# Substitutions in a nanobody against a Zobellia lipocalin-like protein

The target is a lipocalin-like domain-containing protein from Zobellia.

Target sequence: MTFGGTISANVLNDGVEKGNVVKPSESELLGSWEYSAENAPDKYKLGALSIFQENGENNVFVQLDEREILGEKVNLVGNTINFEVTLEGIAFTVKLTAKGEALTGTYTSADGTFEIKGARVKIM

Starting nanobody, numbered sequentially along the chain: EVQLVESGGGLVQPGRSLTLSCAASGFSVRGSNMGWYRQAPGKQRELVAAIGPGEIEYADSVKGRFTISRDNAKNSIYLQMNSLRPEDTALYYCAALRLVGSTLYWGQGTQVTVSS

The predicted pose of the binder on its target:
């Protein structure tokens, strides 16, 4: 089985990722992203996102300082991903869309809806 | 504390195979950006293979011969090296990129020597 795309990585059901296995349908969202959220508290203004597939499921890690927070209720359709994160007991709903090397979207909490911007990070 | 510990290096004849292992601690290899670099005497350290959340890259000189992989249960990455050549002789380093702060962590390296 062959899937097209710019990313050759594949995920097996046993959690072992190998470079020569066939992967599911390509999404521009998969990979590493740096982001900025100008309206967020300082400790959350800048960070990184890892968006990946594991055991056939889409996952997001939000990387802040030395902390990684797993996104919940992840839904990836086309080039748009929706997920939730809880930070210091506060739930945020996040919606992001990829277009090539750019990432744009919003996060929403009780205080409102605010912009997120990001850019793809090349792997080493 | 982030630590990377390589193993599996050795002396092998050309055409043979070798598997390198890198055990990580202090962070999860799941969804991370990691890779293998190598440095031959008198040369600059160069990327051999990299594995990210959704992508894998290889140096042109090793494509088709080397395979990088990740085992989340063992918190490790591997480099399977087939059809080894004398020019593959080098000290091989595991590396991990922590995106926040753009900090690159290195292991101490494992020697691979390919000689008749």
């Amino acid at each position: 089985m062959t899937f097209g795309g710019t990313i050759s990585a594949n995920v097996l059901n046993d959690g072992v990722e190998k470079g020569n296995v066939v992967k599911p349908s390509e999404s521009e969202l998969l990979g590493s992203w740096e982001y900025s959220a100008e309206n967020a508290p300082d400790k959350y203004k800048l960070g990184a996102l890892s968006i990946f597939q594991e055991n056939g499921e889409n996952n997001v890690f939000v990387q802040l300082d030395e902390r990684e927070i797993l996104g919940e209720k992840v839904n990836l359709v086309g080039n748009t991903i929706n997920f939730e994160v809880t930070l210091e007991g506060i739930a945020f709903t996040v919606k992001l869309t990829a277009k090539g090397e750019a990432l744009t979207g919003t996060y929403t909490s009780a205080d409102g809806t605010f912009e997120i911007k990001g850019a793809r990070v090349k792997i080493m | 504390e982030v630590q990377l510990v390589e193993s599996g290096g050795g002396l092998v004849q050309p055409g043979r195979s070798l598997t390198l292992s890198c055990a990580a601690s202090g962070f999860s290899v799941r969804g991370s950006n990691m890779g293998w670099y190598r440095q031959a005497p008198g040369k600059q350290r160069e990327l051999v293979a990299a594995i990210g959340p959704g992508e894998i890259e290889y140096a042109d000189s090793v494509k088709g011969r080397f395979t990088i992989s990740r085992d989340n249960a063992k918190n490790s990455i591997y480099l399977q090296m087939n059809s080894l050549r004398p020019e593959d002789t080098a000290l091989y380093y595991c590396a991990a990129l922590r995106l926040v702060g753009s900090t690159l962590y290195w292991g101490q390296g494992t020697q691979v020597t390919v000689s008749s």

All structures and outcomes here are computed predictions, untested by experiment.

## Glycine 31 to asparagine, arginine 98 to threonine

With glycine 31 changed to asparagine in CDR1 and arginine 98 to threonine in CDR3, the design ranks far lower than the starting nanobody, which remains the reference. Originally, the Gly31 backbone hydrogen-bonds to target Ser50, and Arg98 forms a salt bridge with target Glu68. The variant cannot be placed reliably on the target, and neither substitution can be blamed alone.

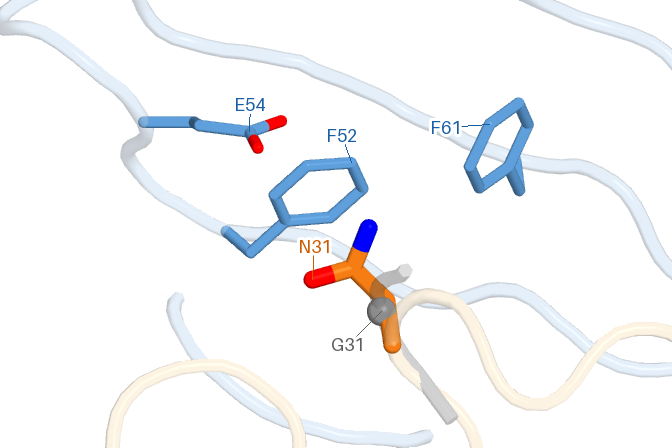
Glycine 31 (gray) to asparagine (orange), with target Phe52, Glu54 and Phe61 in blue. These views use one predicted model apiece and draw its polar contacts as dashes; the text counts only contacts that most of the models share.

## Serine 28 to isoleucine, valine 100 to isoleucine

Changing both serine 28 in CDR1 and valine 100 in CDR3 to isoleucine is predicted to boost binding. Ser28 only grazes target Glu68, whereas Ile28 rests against it and target Phe61, plausibly burying more nonpolar surface. Ile100 keeps valine's contacts with target Gly47, Gln63 and Leu64 but loses Asp65. Both substitutions enter the reference, their separate effects unknown.

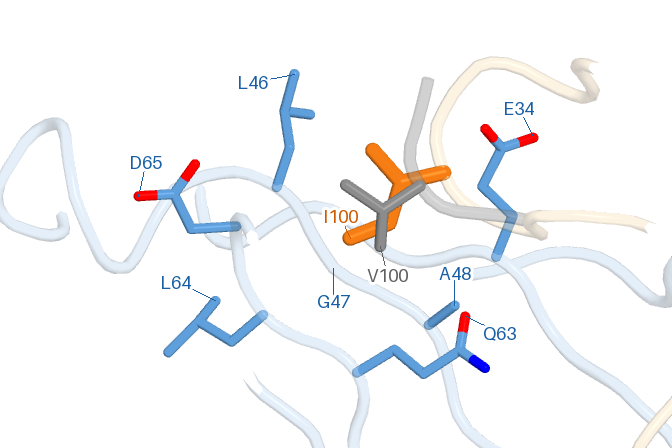
Valine 100 to isoleucine, with target Gly47, Gln63, Leu64 and Asp65.

## Glycine 52 to leucine

When glycine 52 in CDR2 changes to leucine, predicted affinity falls. Leucine presses against target Ile123, which glycine scarcely reaches, but binder Ala50 loses its own contact there. The added bulk may displace a useful neighbor, and Gly52 stays.

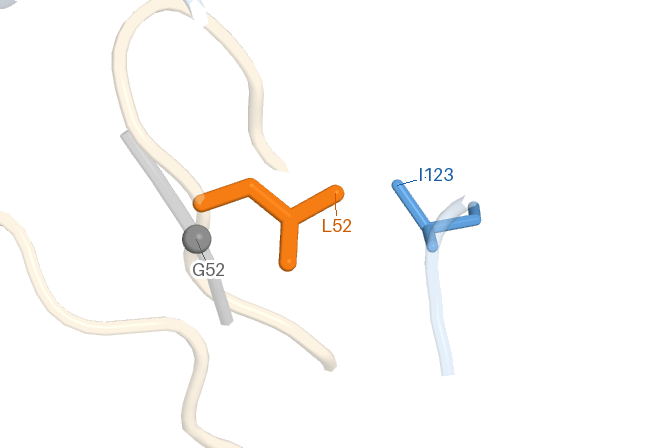
Glycine 52 to leucine, beside target Ile123.

## Arginine 30 to isoleucine, isoleucine 100 to valine

Arginine 30 to isoleucine in CDR1, combined with isoleucine 100 to valine, is inferior by the score. Ile30 still meets target Phe52 and Glu54 but lacks arginine's salt bridge to Glu54, hydrogen bond to Asn59 and contact with Phe61. The binder shifts, and Val100 leaves target Leu64 while gaining a backbone hydrogen bond to Gln63. Neither substitution is kept.

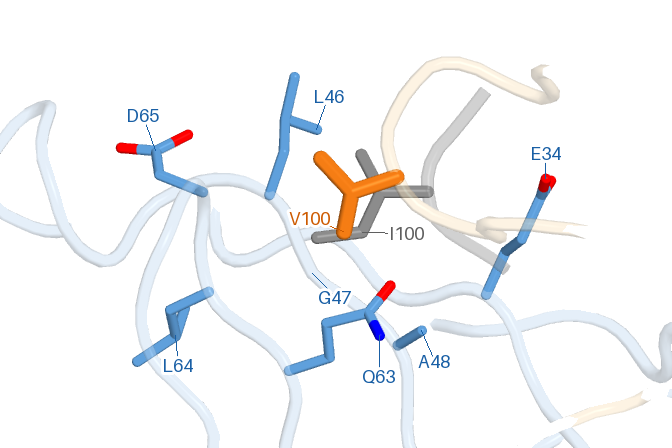
Isoleucine 100 to valine, with target Gly47, Gln63 and Leu64.

## Arginine 30 to phenylalanine

On its own, arginine 30 to phenylalanine is predicted to diminish binding. The ring touches target Phe52, Glu54 and Asn59 but cannot reproduce arginine's polar bonds. In the altered pose, binder Arg70 pairs with target Glu54 while CDR2 and CDR3 lose contacts. Arg30 is retained, and both of its replacements suggest that hydrophobic contact alone is insufficient here.

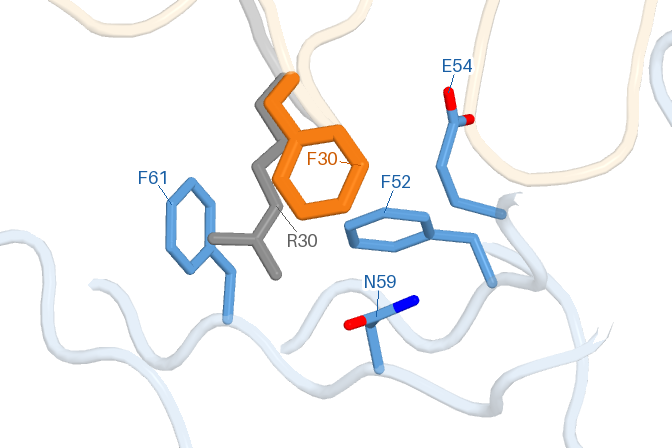
Arginine 30 to phenylalanine near target Phe52, Glu54 and Asn59, with the old binder overlaid on the new pose.

## Glutamate 57 to lysine

Changing glutamate 57 to lysine in CDR2 makes predicted affinity rise. Lys57 preserves the contact with target Ile123 and adds a hydrogen bond to the backbone of target Met124. An amine can donate such a bond where a carboxylate cannot, which may explain the gain. This design becomes the reference.

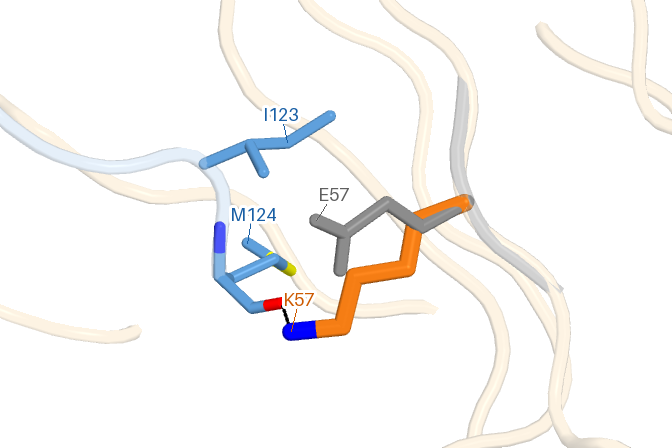
Glutamate 57 to lysine near target Ile123 and Met124, with the old binder overlaid on the new pose.

## Glycine 54 to asparagine, isoleucine 100 to valine

The design pairing glycine 54 to asparagine in CDR2 with isoleucine 100 to valine ranks higher. Gly54 has no stable partner, whereas Asn54 reaches target Leu30. As the pose moves, Val100 keeps target Gly47 and trades Gln63 and Leu64 for Ala48. Both are carried forward, although valine's presence in both higher- and lower-ranked designs leaves its contribution unclear.

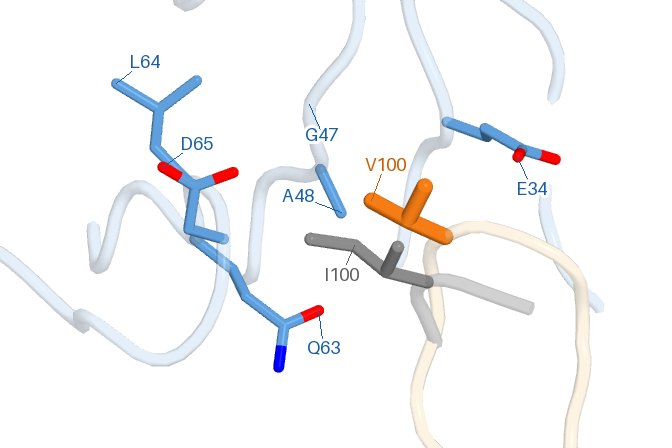
Isoleucine 100 to valine, with target Gly47, Ala48, Gln63 and Leu64.

## Isoleucine 28 to lysine, alanine 50 to arginine

With isoleucine 28 changed to lysine and alanine 50 to arginine in CDR2, predicted affinity falls sharply. Lys28 holds target Phe61 but loses Glu68, and Arg50 holds target Ile123 but loses Met124. Binder Glu55 and Lys57 also separate from Ile123, possibly through crowding by arginine, though neither substitution is tested alone. The reference stands.

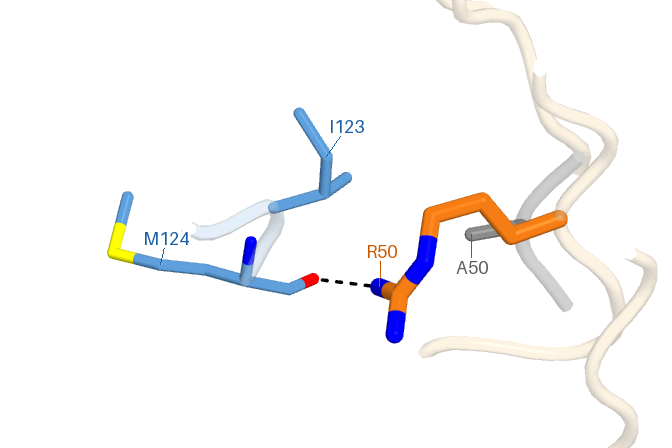
Alanine 50 to arginine, with target Ile123 and Met124.

## Asparagine 33 to valine, lysine 57 to valine

Converting asparagine 33 in CDR1 and lysine 57 to valine is predicted to diminish binding greatly. Asn33 hydrogen-bonds to the target backbone at Lys122 and Met124, and Lys57 does so at Met124. Valine side chains cannot make these bonds. Val33 gains target Phe3, apparently too little compensation, and Val57 has no lasting contact. Both are dropped.

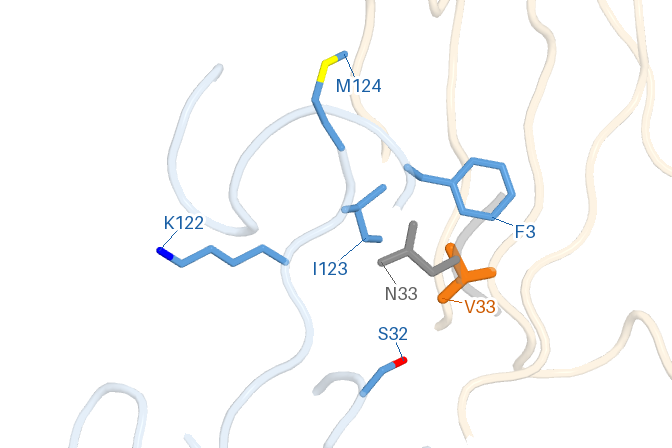
Asparagine 33 to valine, with target Phe3, Lys122, Ile123 and Met124.

## Glycine 52 to threonine, leucine 97 to isoleucine

Glycine 52 to threonine, together with leucine 97 to isoleucine in CDR3, ranks lower and is not adopted. Thr52 settles against target Ile123, while position 97 remains marginal to the interface. Binder Ile28, Arg30 and Pro53 lose target Glu68, Phe52 and Gly31, respectively. As with leucine, a side chain at 52 may cost contacts elsewhere.

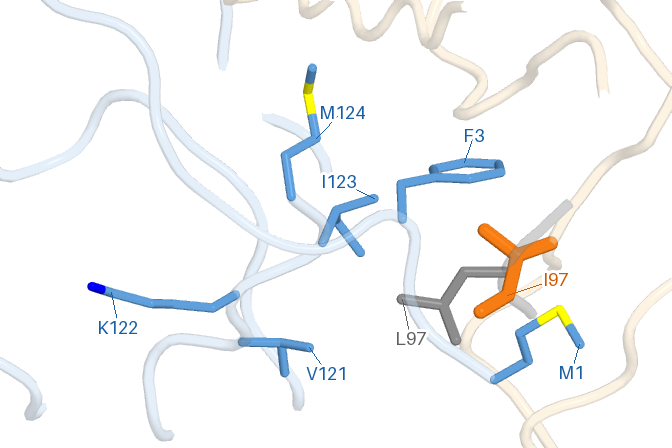
Leucine 97 to isoleucine, with target Val121, Lys122, Ile123 and Met124.

## Glutamate 55 to phenylalanine

Glutamate 55 to phenylalanine in CDR2 is far inferior by the score. The ring keeps target Ile123 and adds Phe3, but binder Ala50 and Lys57 lose Ile123, and Pro53 loses target Gly31. Aromatic bulk appears to disturb the loop's fit, and Glu55 remains.

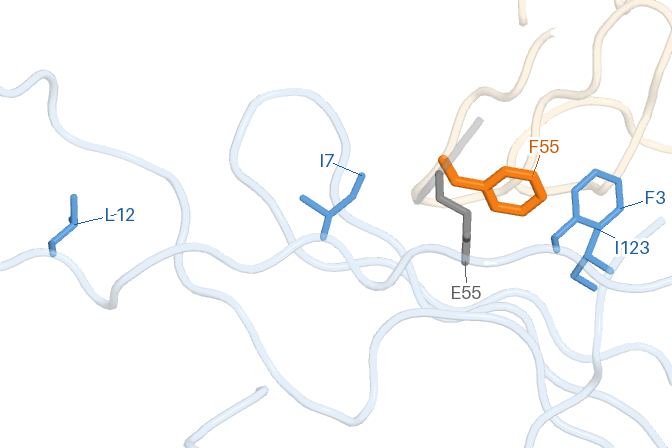
Glutamate 55 to phenylalanine, with target Phe3 and Ile123.

## Asparagine 54 to alanine, lysine 57 to tryptophan

When asparagine 54 changes to alanine and lysine 57 to tryptophan, predicted affinity rises. Ala54 maintains the contact with target Leu30. Trp57 gives up lysine's hydrogen bond and its contact with target Ile123, lying instead against Asn20 and Met124. The complex rearranges so that binder Asn33, Tyr37 and Leu47 meet target Phe3, whose burial may outweigh the losses. The pair joins the reference.

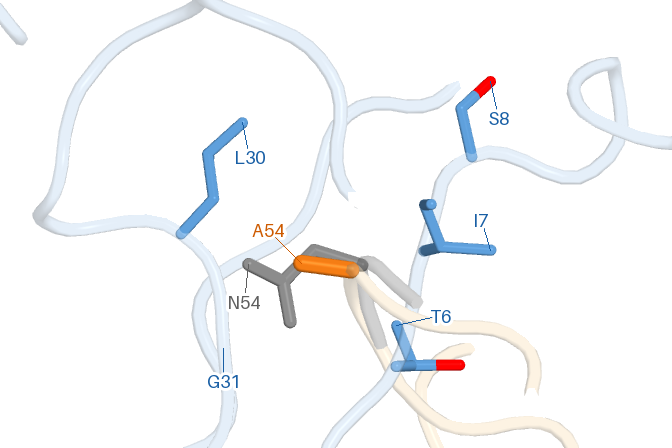
Asparagine 54 to alanine near target Leu30 and Gly31, with the old binder overlaid on the new pose.

## Alanine 50 to serine, isoleucine 51 to alanine

The CDR2 substitutions alanine 50 to serine and isoleucine 51 to alanine rank much lower together. Ala50 touches target Phe3 and Ile123, and Ile51 brushes Ile123, but neither replacement holds a contact. The binder moves, and its Asn33, Tyr37 and Leu47 release Phe3. Added polarity or weaker support for the loop could be responsible, and both substitutions are discarded.

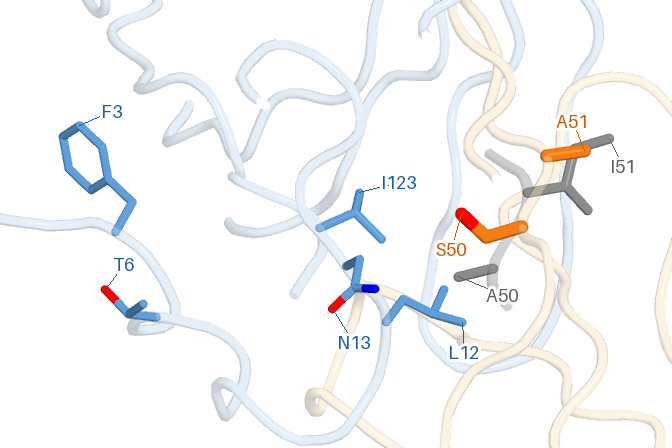
Alanine 50 to serine and isoleucine 51 to alanine, with target Phe3 and Ile123.

## Glycine 52 to leucine, proline 53 to alanine

Combining glycine 52 to leucine with proline 53 to alanine in CDR2 is predicted to diminish binding strongly. Leu52 engages target Ile123 and Met124, but Ala53 keeps only target Gly31, losing Ser32 and Ser50. The displaced binder also sheds contacts with target Phe3. Leucine's bulk and the loss of proline's rigidity may both contribute, and the reference is unchanged.

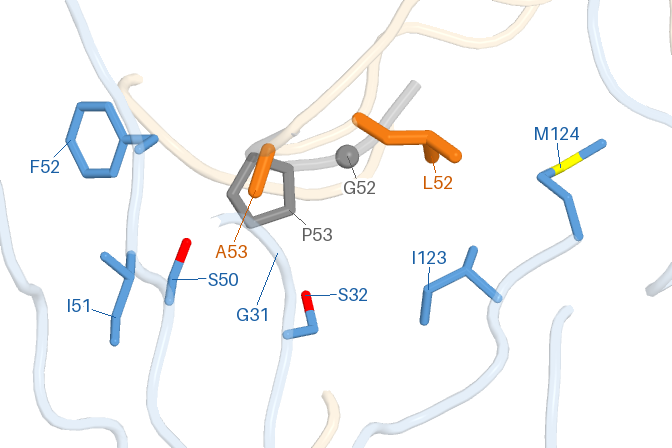
Glycine 52 to leucine and proline 53 to alanine, with target Gly31, Ser32, Ser50 and Ile123.

## Leucine 99 to threonine

After leucine 99 changes to threonine in CDR3, predicted affinity falls steeply. Leucine sits against target Ala48, which the shorter, more polar threonine hardly reaches. The pose changes, and binder Asn33, Tyr37 and Ala50 lose target Phe3. Leu99, which is kept, may help orient the whole binder.

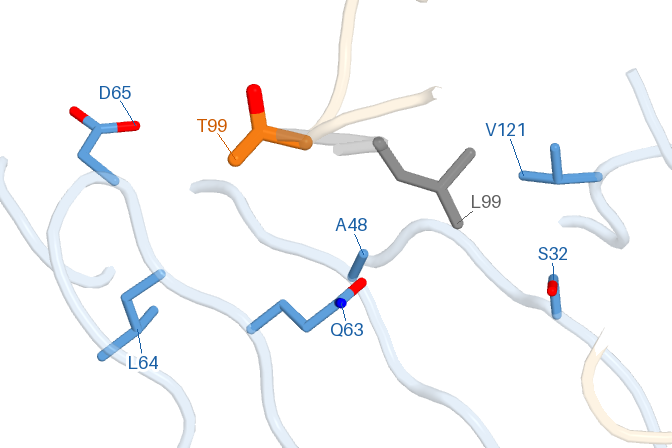
Leucine 99 to threonine, with target Ser32, Ala48 and Val121.

## Proline 53 to isoleucine

Proline 53 to isoleucine ranks far lower and is not retained. Isoleucine preserves contacts with target Gly31, Ser32 and Ser50 and adds Phe52. However, the binder repositions: its Arg30 loses the hydrogen bond to target Asn59, and its Asn33 and Tyr37 lose target Phe3. Proline's value may therefore lie in shaping the loop.

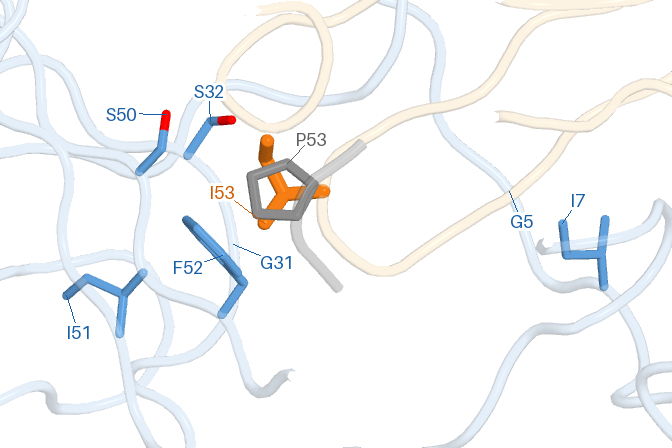
Proline 53 to isoleucine, with target Gly31, Ser32, Ser50 and Phe52.

## The resulting design and the target's preferences

The best design ranks far higher than the start and carries serine 28 to isoleucine, glycine 54 to alanine and glutamate 57 to tryptophan. Its interface is predicted with confidence.

Final sequence: EVQLVESGGGLVQPGRSLTLSCAASGFIVRGSNMGWYRQAPGKQRELVAAIGPAEIWYADSVKGRFTISRDNAKNSIYLQMNSLRPEDTALYYCAALRLVGSTLYWGQGTQVTVSS

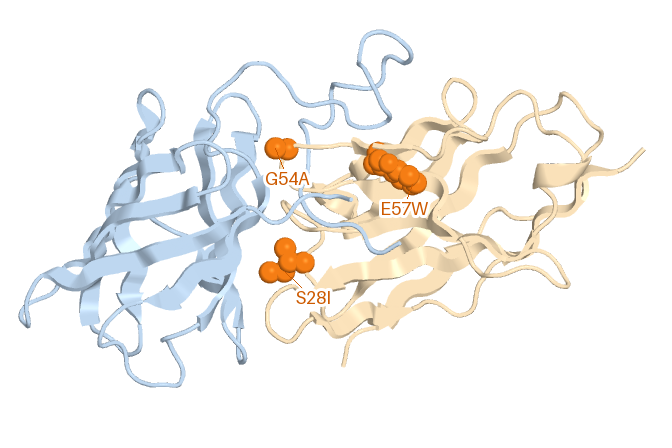
The final complex, with the target pale blue, the binder pale orange and side chains that differ from the start as orange spheres.

The predictions favor arginine at binder position 30, where it pairs with target Glu54, hydrogen-bonds to Asn59 and lies against Phe52 and Phe61. Binder Gly31, Asn33 and Arg98 add polar links to target Ser50, Ser32 and Glu68, respectively, though each is tested only in combination.

Nonpolar contacts carry much of the rest. Binder Tyr37, Leu47, Ala50, Leu97 and Leu104 surround target Phe3, while binder Leu99 rests on target Ala48. Paired substitutions favor hydrophobic Ile28 against target Phe61, small Ala54 against target Leu30 and aromatic Trp57 against target Asn20 and Met124. Position 100 accommodates valine or isoleucine.

In CDR2, the predictions favor keeping Gly52, rigid Pro53 and polar Glu55. They disfavor added bulk at 52 or 55, hydrophobic replacements for Arg30, a short polar residue at 99 and, less certainly, polar residues at 50. Added local contact repeatedly accompanies a lower rank when neighboring residues lose theirs.